# Mutating a minibinder against Microbacterium PTS sugar transporter subunit IIA

The target was PTS sugar transporter subunit IIA from Microbacterium.

Target sequence: MTVILSPLVGVVLPLADVPDQLFAQGAMGPGVAVEPPLEIVDVVSPVEGTLLQVFPHAFVVVTDEGVGVLVHLGLDTVQLQGEGFTPYAAKGDRVAAGTPVIAYDVPAIRAAGLASVVPVVVLERSADDVSLHAAEGAEITPGTPLLSV

Starting binder sequence: SREAMRRRRENRQLKVVEKKIAEVERLVEEGKDLLKLFVDAKFLYEFVMTIAKGGNPRGQRVAARLLRLMERIKELMAQ

Structure prediction before any mutation:
């Protein structure tokens, strides 16, 4: 069993409520989302593992067991070309759970007219393989269990 | 003209993406690093959708190709 911790502070909501059809319909994988407060927040690795990919607006970390977790900062934020994001870590880095990966300027994303919600999804798994550990609408902090596989 | 210039830029970008897709497709047949290939395809898809959502027909076709590729990679990883 792999426990996936919340990568940031915020309010838990279902993926189905994310205003992006691919996330909402589970095409990116099962999981949940976290709506951060309107402030600059650190986004940390949800698991111990290796950073398979790091972009300013998203990262993928993979555990030694092969569990891939995508953390996506806001929606359509690739179009900002890094504006509002400061990476702390790079592709290939080994990280502990809780290691800062990206500083997320939520006010900047919202000022650009984009949604700030953060999908947290488990790659290559079905919804039946994933358990939610946080209640819908609950406030959550980094390091608190969010999901398990 | 501004619209025409945007469409020409988009189509140049899509041509680069199509070459990257072909490389991913080739590597999928080798069967190595399937998770990495899935992640590569997923981020290509994310970029292409910024073009496809604006109504570019080539972008819509490239997005569909990437969805099929992602599904194929998922099938291979499930075996």
């Amino acid at each position: 069993m792999t426990v996936i911790l919340s990568p940031l502070v915020g309010v838990v909501l279902p993926l189905a409520d994310v205003p992006d059809q691919l996330f909402a319909q589970g095409a990116m994988g099962p999981g949940v989302a976290v709506e951060p407060p309107l402030e600059i927040v650190d986004v940390v690795s949800p698991v111990e593992g290796t950073l398979l990919q790091v972009f300013p607006h998203a990262f993928v970390v993979v555990t030694d067991e092969g569990v891939g977790v995508l953390v996506h900062l806001g929606l359509d934020t690739v179009q900002l070309q890094g504006e509002g994001f400061t990476p702390y870590a790079a592709k290939g880095d080994r990280v502990a759970a809780g290691t800062p990966v990206i500083a997320y300027d939520v006010p900047a994303i919202r000022a650009a007219g984009l949604a700030s919600v953060v999908p947290v999804v488990v790659l290559e798994r079905s919804a039946d393989d994933v358990s939610l550990h946080a209640a819908e609408g609950a406030e959550i902090t980094p390091g608190t269990p969010l999901l398990s596989v | 003209s501004r619209e025409a210039m945007r469409r020409r830029r988009e189509n140049r970008q899509l041509k680069v993406v199509e070459k990257k897709i072909a490389e991913v497709e080739r590597l999928v047949e080798e069967g190595k690093d399937l998770l990495k290939l899935f992640v590569d395809a997923k981020f290509l898809y994310e970029f292409v959708m910024t073009i496809a959502k604006g109504g570019n027909p080539r972008g819509q076709r490239v997005a569909a190709r990437l969805l099929r590729l992602m599904e194929r990679i998922k099938e291979l990883m499930a075996q």

Nothing here was measured experimentally; both the structures and the effects on binding are computational predictions.

## Y45L

Under Y45L, the predicted interface with the target became weaker. Tyr45, on the binder's second helix, had rested against the target's Leu22, and the leucine did the same. The contacts therefore did not explain the loss. The starting sequence remained the working design.

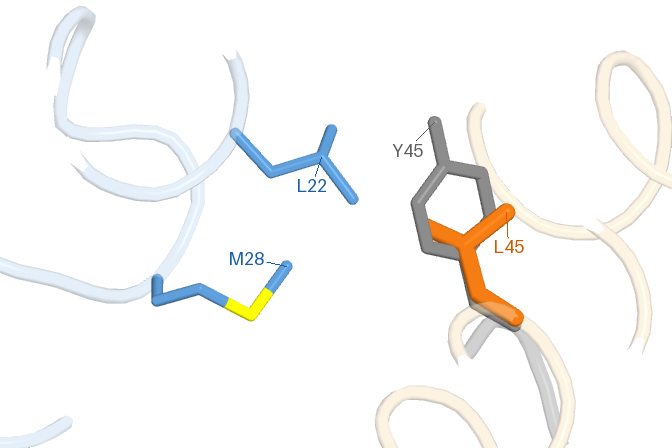
Y45L near the target's Leu22 and Met28, with the old side chain in gray, the new one in orange and target residues in blue. These views use one predicted model apiece and draw its polar contacts as dashes; only those that persist from model to model count as bonds in the text.

## L35N + F43K

With L35N + F43K, binding dropped sharply, per the model, and the variant could not be placed reliably on the target. Both positions lay on helix 2. Leu35 had sat against the target's Val62 and Leu123, while Phe43 had covered its strand residues Gln53, Phe55, Ala58 and Val60. Polar side chains probably suited these largely hydrophobic surfaces poorly, though the blame could not be divided between them.

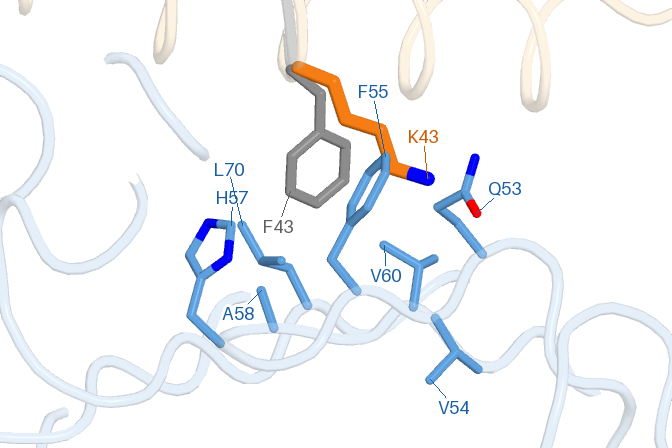
F43K, laid onto the earlier design's pose, near the target's Gln53, Phe55, Ala58 and Val60.

## F43E + E46K

What happened to predicted binding with F43E + E46K was that it went far down, again leaving no dependable binding mode. The binder's Glu46 had hydrogen-bonded to the target's His57 and His72 and touched Val78. Lysine reversed the charge and could not accept those bonds, while glutamate at 43 replaced a hydrophobic ring with a charge. Either could have been costly.

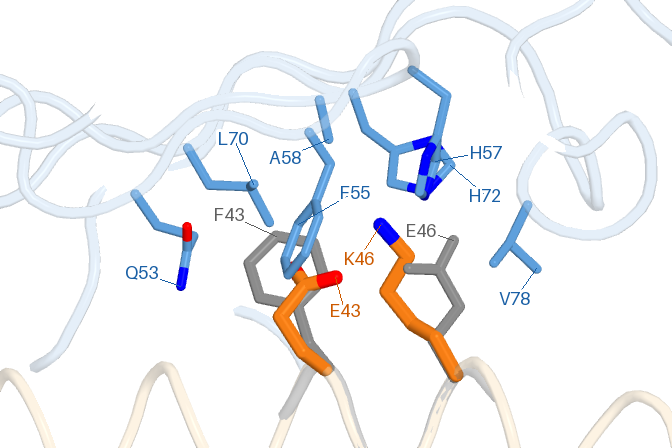
F43E + E46K, laid onto the earlier design's pose, near the target's Phe55, His57, Ala58 and His72.

## K42R + E46L

Carrying K42R + E46L, the modelled complex appeared much less stable than with the working design, and its arrangement was uncertain. Lys42 on helix 2 had leaned on the target's Met28, and arginine kept its positive charge. Leucine at 46 could not hydrogen-bond to the target's histidines, making it the likelier culprit, although the pair did not prove that.

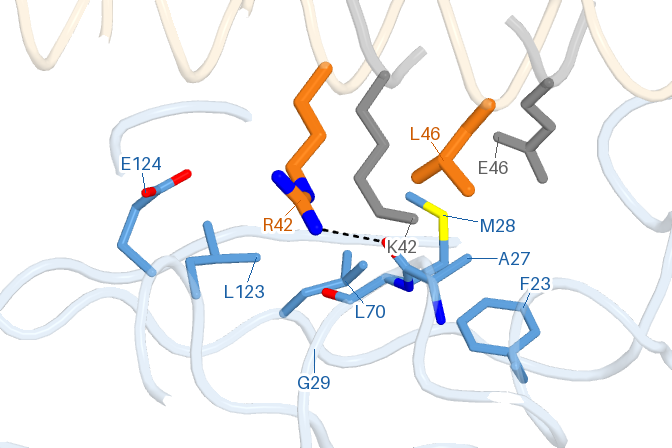
K42R + E46L, with target residues including Phe23, Met28 and Leu70.

## L35S + F38Y

Under L35S + F38Y, the predicted interface became far weaker, with no trustworthy placement of the binder. Phe38, also on helix 2, had only grazed the target's Leu123, and tyrosine merely added a hydroxyl. Serine removed most of the side chain that had met the target's Val62 and Leu123, which seemed the more disruptive change.

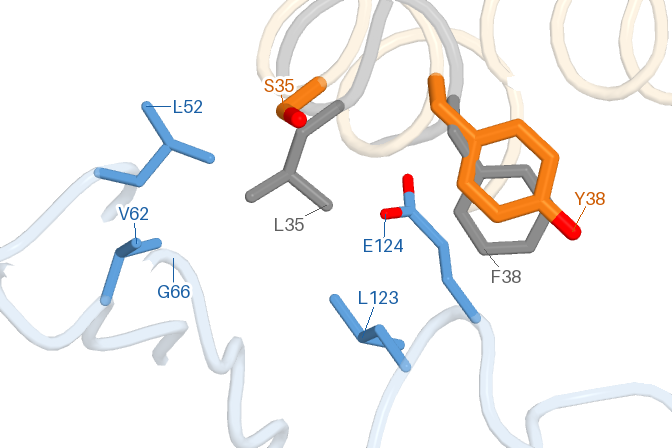
L35S + F38Y near the target's Leu52, Val62 and Leu123.

## L35A

With L35A alone, binding fell steeply, per the model, and no convincing docked structure emerged. Alanine is nonpolar and favors helices, so the likely problem was reach: a methyl group could not replace leucine against the target's Val62 and Leu123. Lost hydrophobic contact would also fit the asparagine and serine variants.

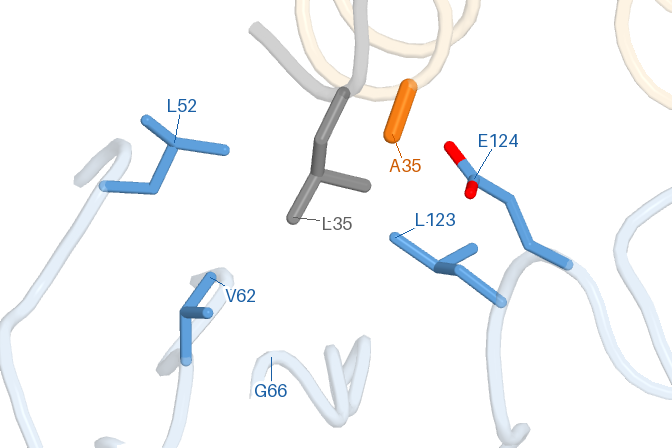
L35A near the target's Leu52, Val62 and Leu123.

## Y45H

Predicted binding went up with Y45H. Histidine only brushed the target's Leu22, where tyrosine had made fuller contact. Meanwhile Lys74, on the binder's third helix, gained a hydrogen bond to the backbone of the target's Ala27. The benefit may have come indirectly, from a small shift in how the binder sat. Since leucine had kept the Leu22 contact and fared worse, that contact was evidently a poor guide here. This variant became the working design.

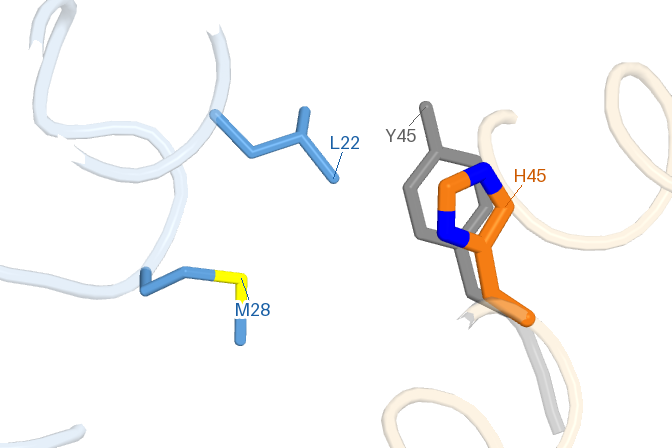
Y45H near the target's Leu22 and Met28.

## K42Q + K74E

Carrying K42Q + K74E, the modelled complex appeared far less stable than with the working design. Gln42 still touched the target's Met28, but Glu74 made no lasting contact with the target. The hydrogen bond to the Ala27 backbone was gone, plausibly because glutamate cannot donate to a carbonyl as lysine can.

Helix 2 contacts shifted too: Leu35 traded the target's Leu123 for Leu52, Phe38 left Met28, and Val39 reached Gln53. Neither mutation was tested alone, and neither was kept.

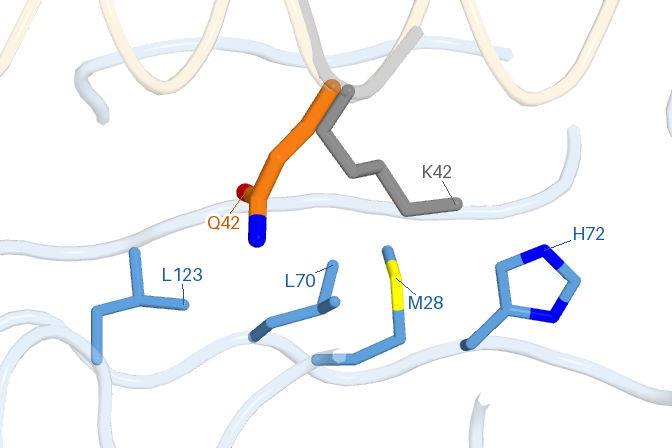
K42Q near the target's Met28, Leu70 and His72.

## K36E + K42Y

Under K36E + K42Y, the predicted interface became much stronger. Lys36 on helix 2 had touched the target's Leu52, but had also put a positive charge near its Lys91. Glutamate kept the Leu52 contact and turned that likely repulsion into a salt bridge.

At binder position 42, lysine had reached only Met28. The broad tyrosine ring nestled among the target's Leu22, Met28, Leu70 and His72, and hydrogen-bonded to His72. Both changes made chemical sense, but this variant could not apportion the credit. Both joined Y45H in the working design.

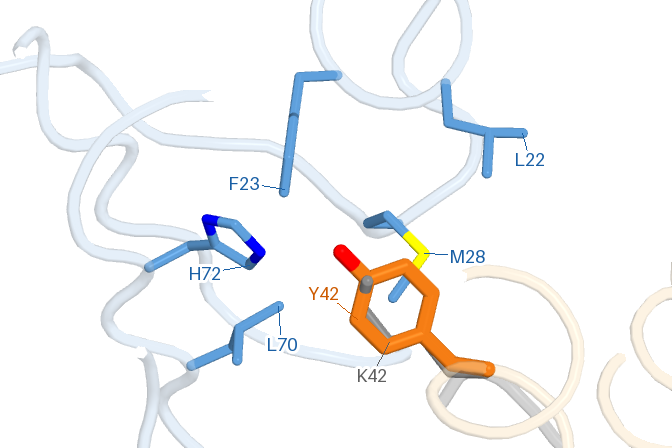
K42Y among the target's Leu22, Phe23, Met28, Leu70 and His72.

## M77K

With M77K, binding held steady, per the model. Met77 on helix 3 had lain against the target's Glu124. Lysine formed a salt bridge with that residue, and the binder's Leu35 also came into contact with it. The ion pair may have done little more than repay the cost of stripping water from its charges. The working design kept methionine.

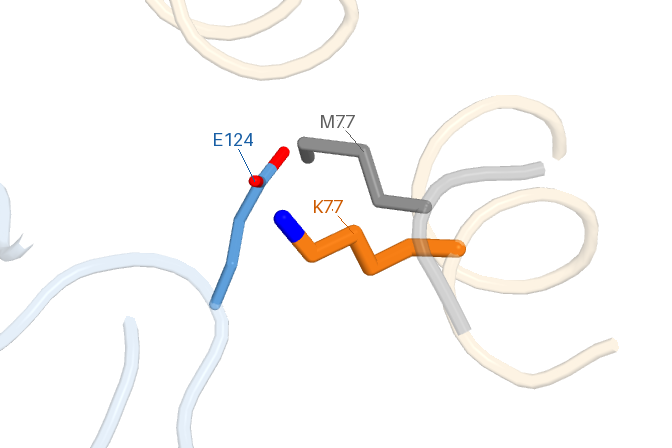
M77K beside the target's Glu124.

## F43S + E46R

Predicted binding went down heavily with F43S + E46R. Ser43 touched only the target's Phe55, giving up Gln53 and Ala58. Arg46 formed salt bridges with the target's Asp20 and Asp76, but lost the hydrogen bonds to His57 and His72. The binder's Val39 moved from Leu52 toward Gln53 and Phe55, and Leu35 picked up Glu124. The new charge pairs apparently could not make up for the combined losses.

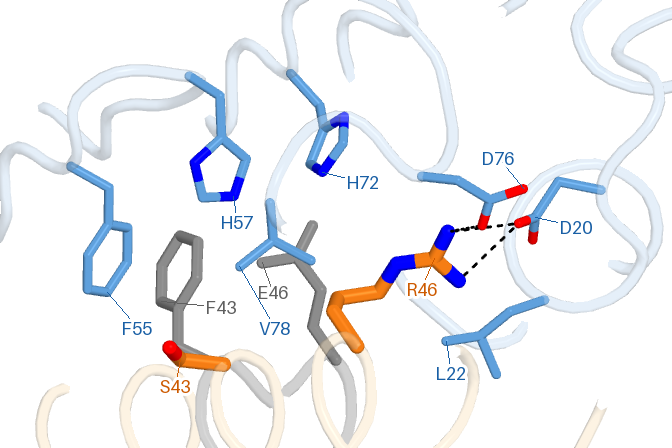
F43S + E46R near the target's Asp20, Phe55, His57, His72 and Asp76.

## F38V + E46Y

Carrying F38V + E46Y, the modelled complex appeared far less stable than with the working design. Phe38 had lain against the target's Met28, whereas the smaller valine touched Glu124. Tyr46 contacted the target's Phe23, His72, Asp76 and Val78, and hydrogen-bonded to Asp20 and the Asp76 backbone. The binder's Tyr42 gained Phe23, while Val39 lost Leu52. For all the new contacts, the hydrogen bonds from position 46 to the histidines were again missing.

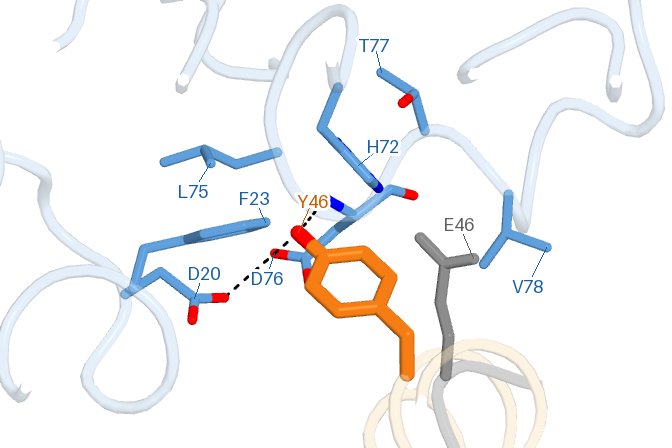
E46Y, from the F38V + E46Y variant, near the target's Asp20, Phe23, His72, Asp76 and Val78.

## E46Y

Under E46Y alone, the predicted interface became much weaker. The ring touched the target's His57, His72, Asp76 and Val78, and the residue hydrogen-bonded to the Asp76 backbone, but to neither histidine. Changing position 46 was thus enough for a large loss. The site seemed to need a compact carboxylate able to engage both histidines, which also fitted the variants containing lysine, leucine and arginine there.

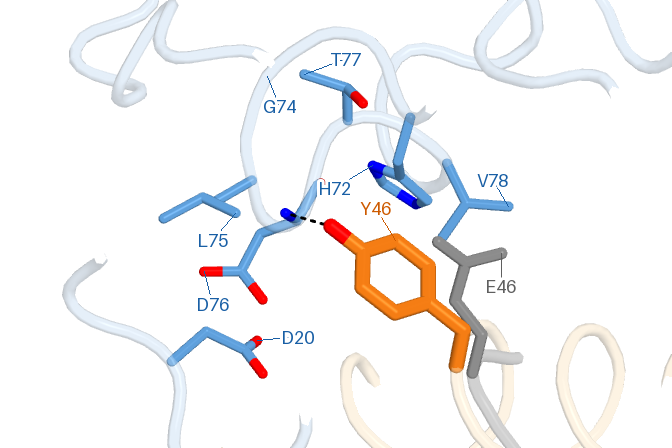
E46Y near the target's Asp20, His72, Asp76 and Val78.

## Y42S

With Y42S, binding dropped, per the model. Serine retained only the target's Met28, losing Leu22, Leu70 and His72 along with the hydrogen bond. Nearby, the binder's Val39 gained Gln53, and Phe43 exchanged Gln53 for His57. Because Glu36 was still present, this showed that Tyr42 contributed in its own right, probably by filling space that serine left empty.

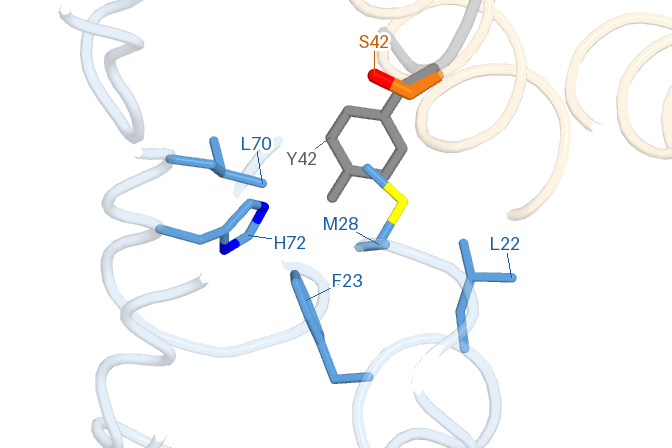
Y42S among the target's Leu22, Met28, Leu70 and His72.

## Y42F

Predicted binding stayed put with Y42F. Phenylalanine kept the contacts with the target's Met28, Leu70 and His72, but lost Leu22 and the hydrogen bond to His72. Taken with the serine result, this suggested that the ring did most of the work and the hydroxyl was dispensable. Tyrosine stayed in the working design.

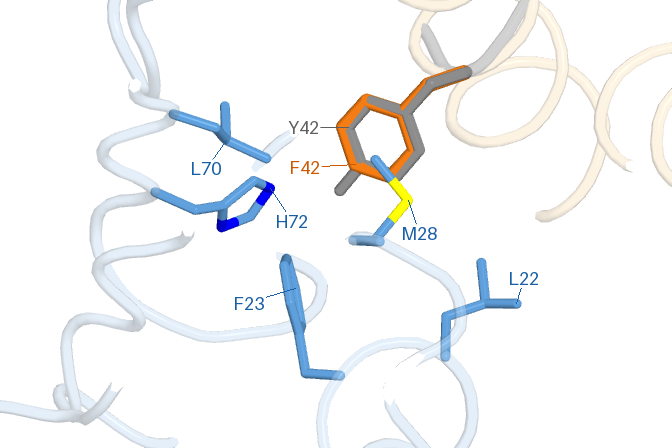
Y42F among the target's Leu22, Met28, Leu70 and His72.

## F43K

Carrying F43K alone, the modelled complex appeared less stable than with the working design. Lysine still reached the target's Phe55 but lost Gln53 and Ala58, and the binder's Val39 again slid from Leu52 toward Gln53 and Phe55. A flexible, charged chain probably covered these strands less well than a flat ring. The penalty was milder than with L35N + F43K, although that pair had been tested on the starting sequence.

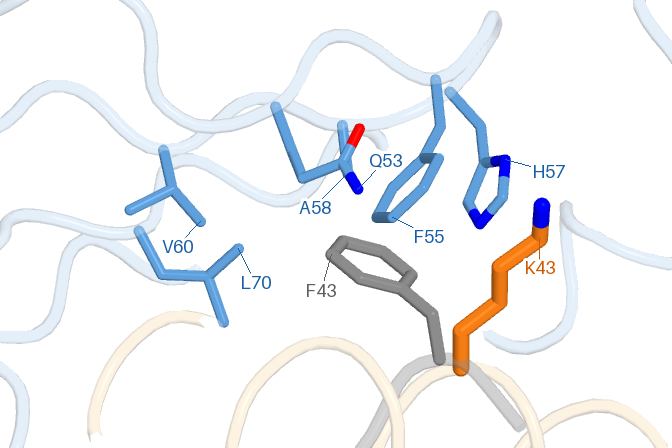
F43K near the target's Gln53, Phe55, Ala58 and Val60.

## The final design

The best design overall carried K36E + K42Y + Y45H. It was predicted to bind far better than the starting sequence, and its interface was modelled with confidence.

Final binder sequence: SREAMRRRRENRQLKVVEKKIAEVERLVEEGKDLLELFVDAYFLHEFVMTIAKGGNPRGQRVAARLLRLMERIKELMAQ

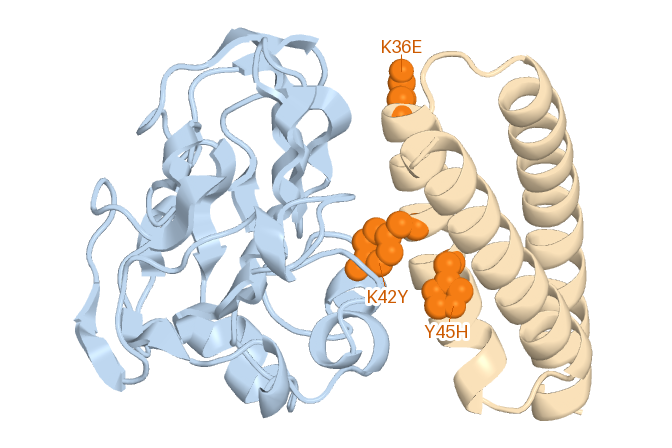
The whole final complex, with the target in pale blue, the binder in pale orange and the side chains changed by K36E + K42Y + Y45H as orange spheres.

## What this target wants from a binder

The predictions favored an interface carried by helix 2, with substantial hydrophobic side chains around a well-placed acid. That meant leucine at binder position 35 against the target's Val62 and Leu123, tyrosine or phenylalanine at 42 against Met28, Leu70 and His72, and phenylalanine at 43 over Gln53, Phe55 and Ala58. The acid was Glu46, hydrogen-bonded to the target's His57 and His72.

Around that core, the predictions favored histidine at binder position 45 and, less certainly, glutamate at 36 opposite the target's Lys91 and lysine at 74 by the Ala27 backbone. Those last two positions were changed only in pairs, as was Phe38. Position 77 accepted methionine or lysine. The binder's Val39, against Leu52 and Val60, and Lys53, paired with Asp76, sat in the interface but were never mutated.

The predictions argued against shrinking binder positions 35 or 42, putting small or charged residues at 43, and replacing Glu46, even when the replacement offered new salt bridges or hydrogen bonds elsewhere.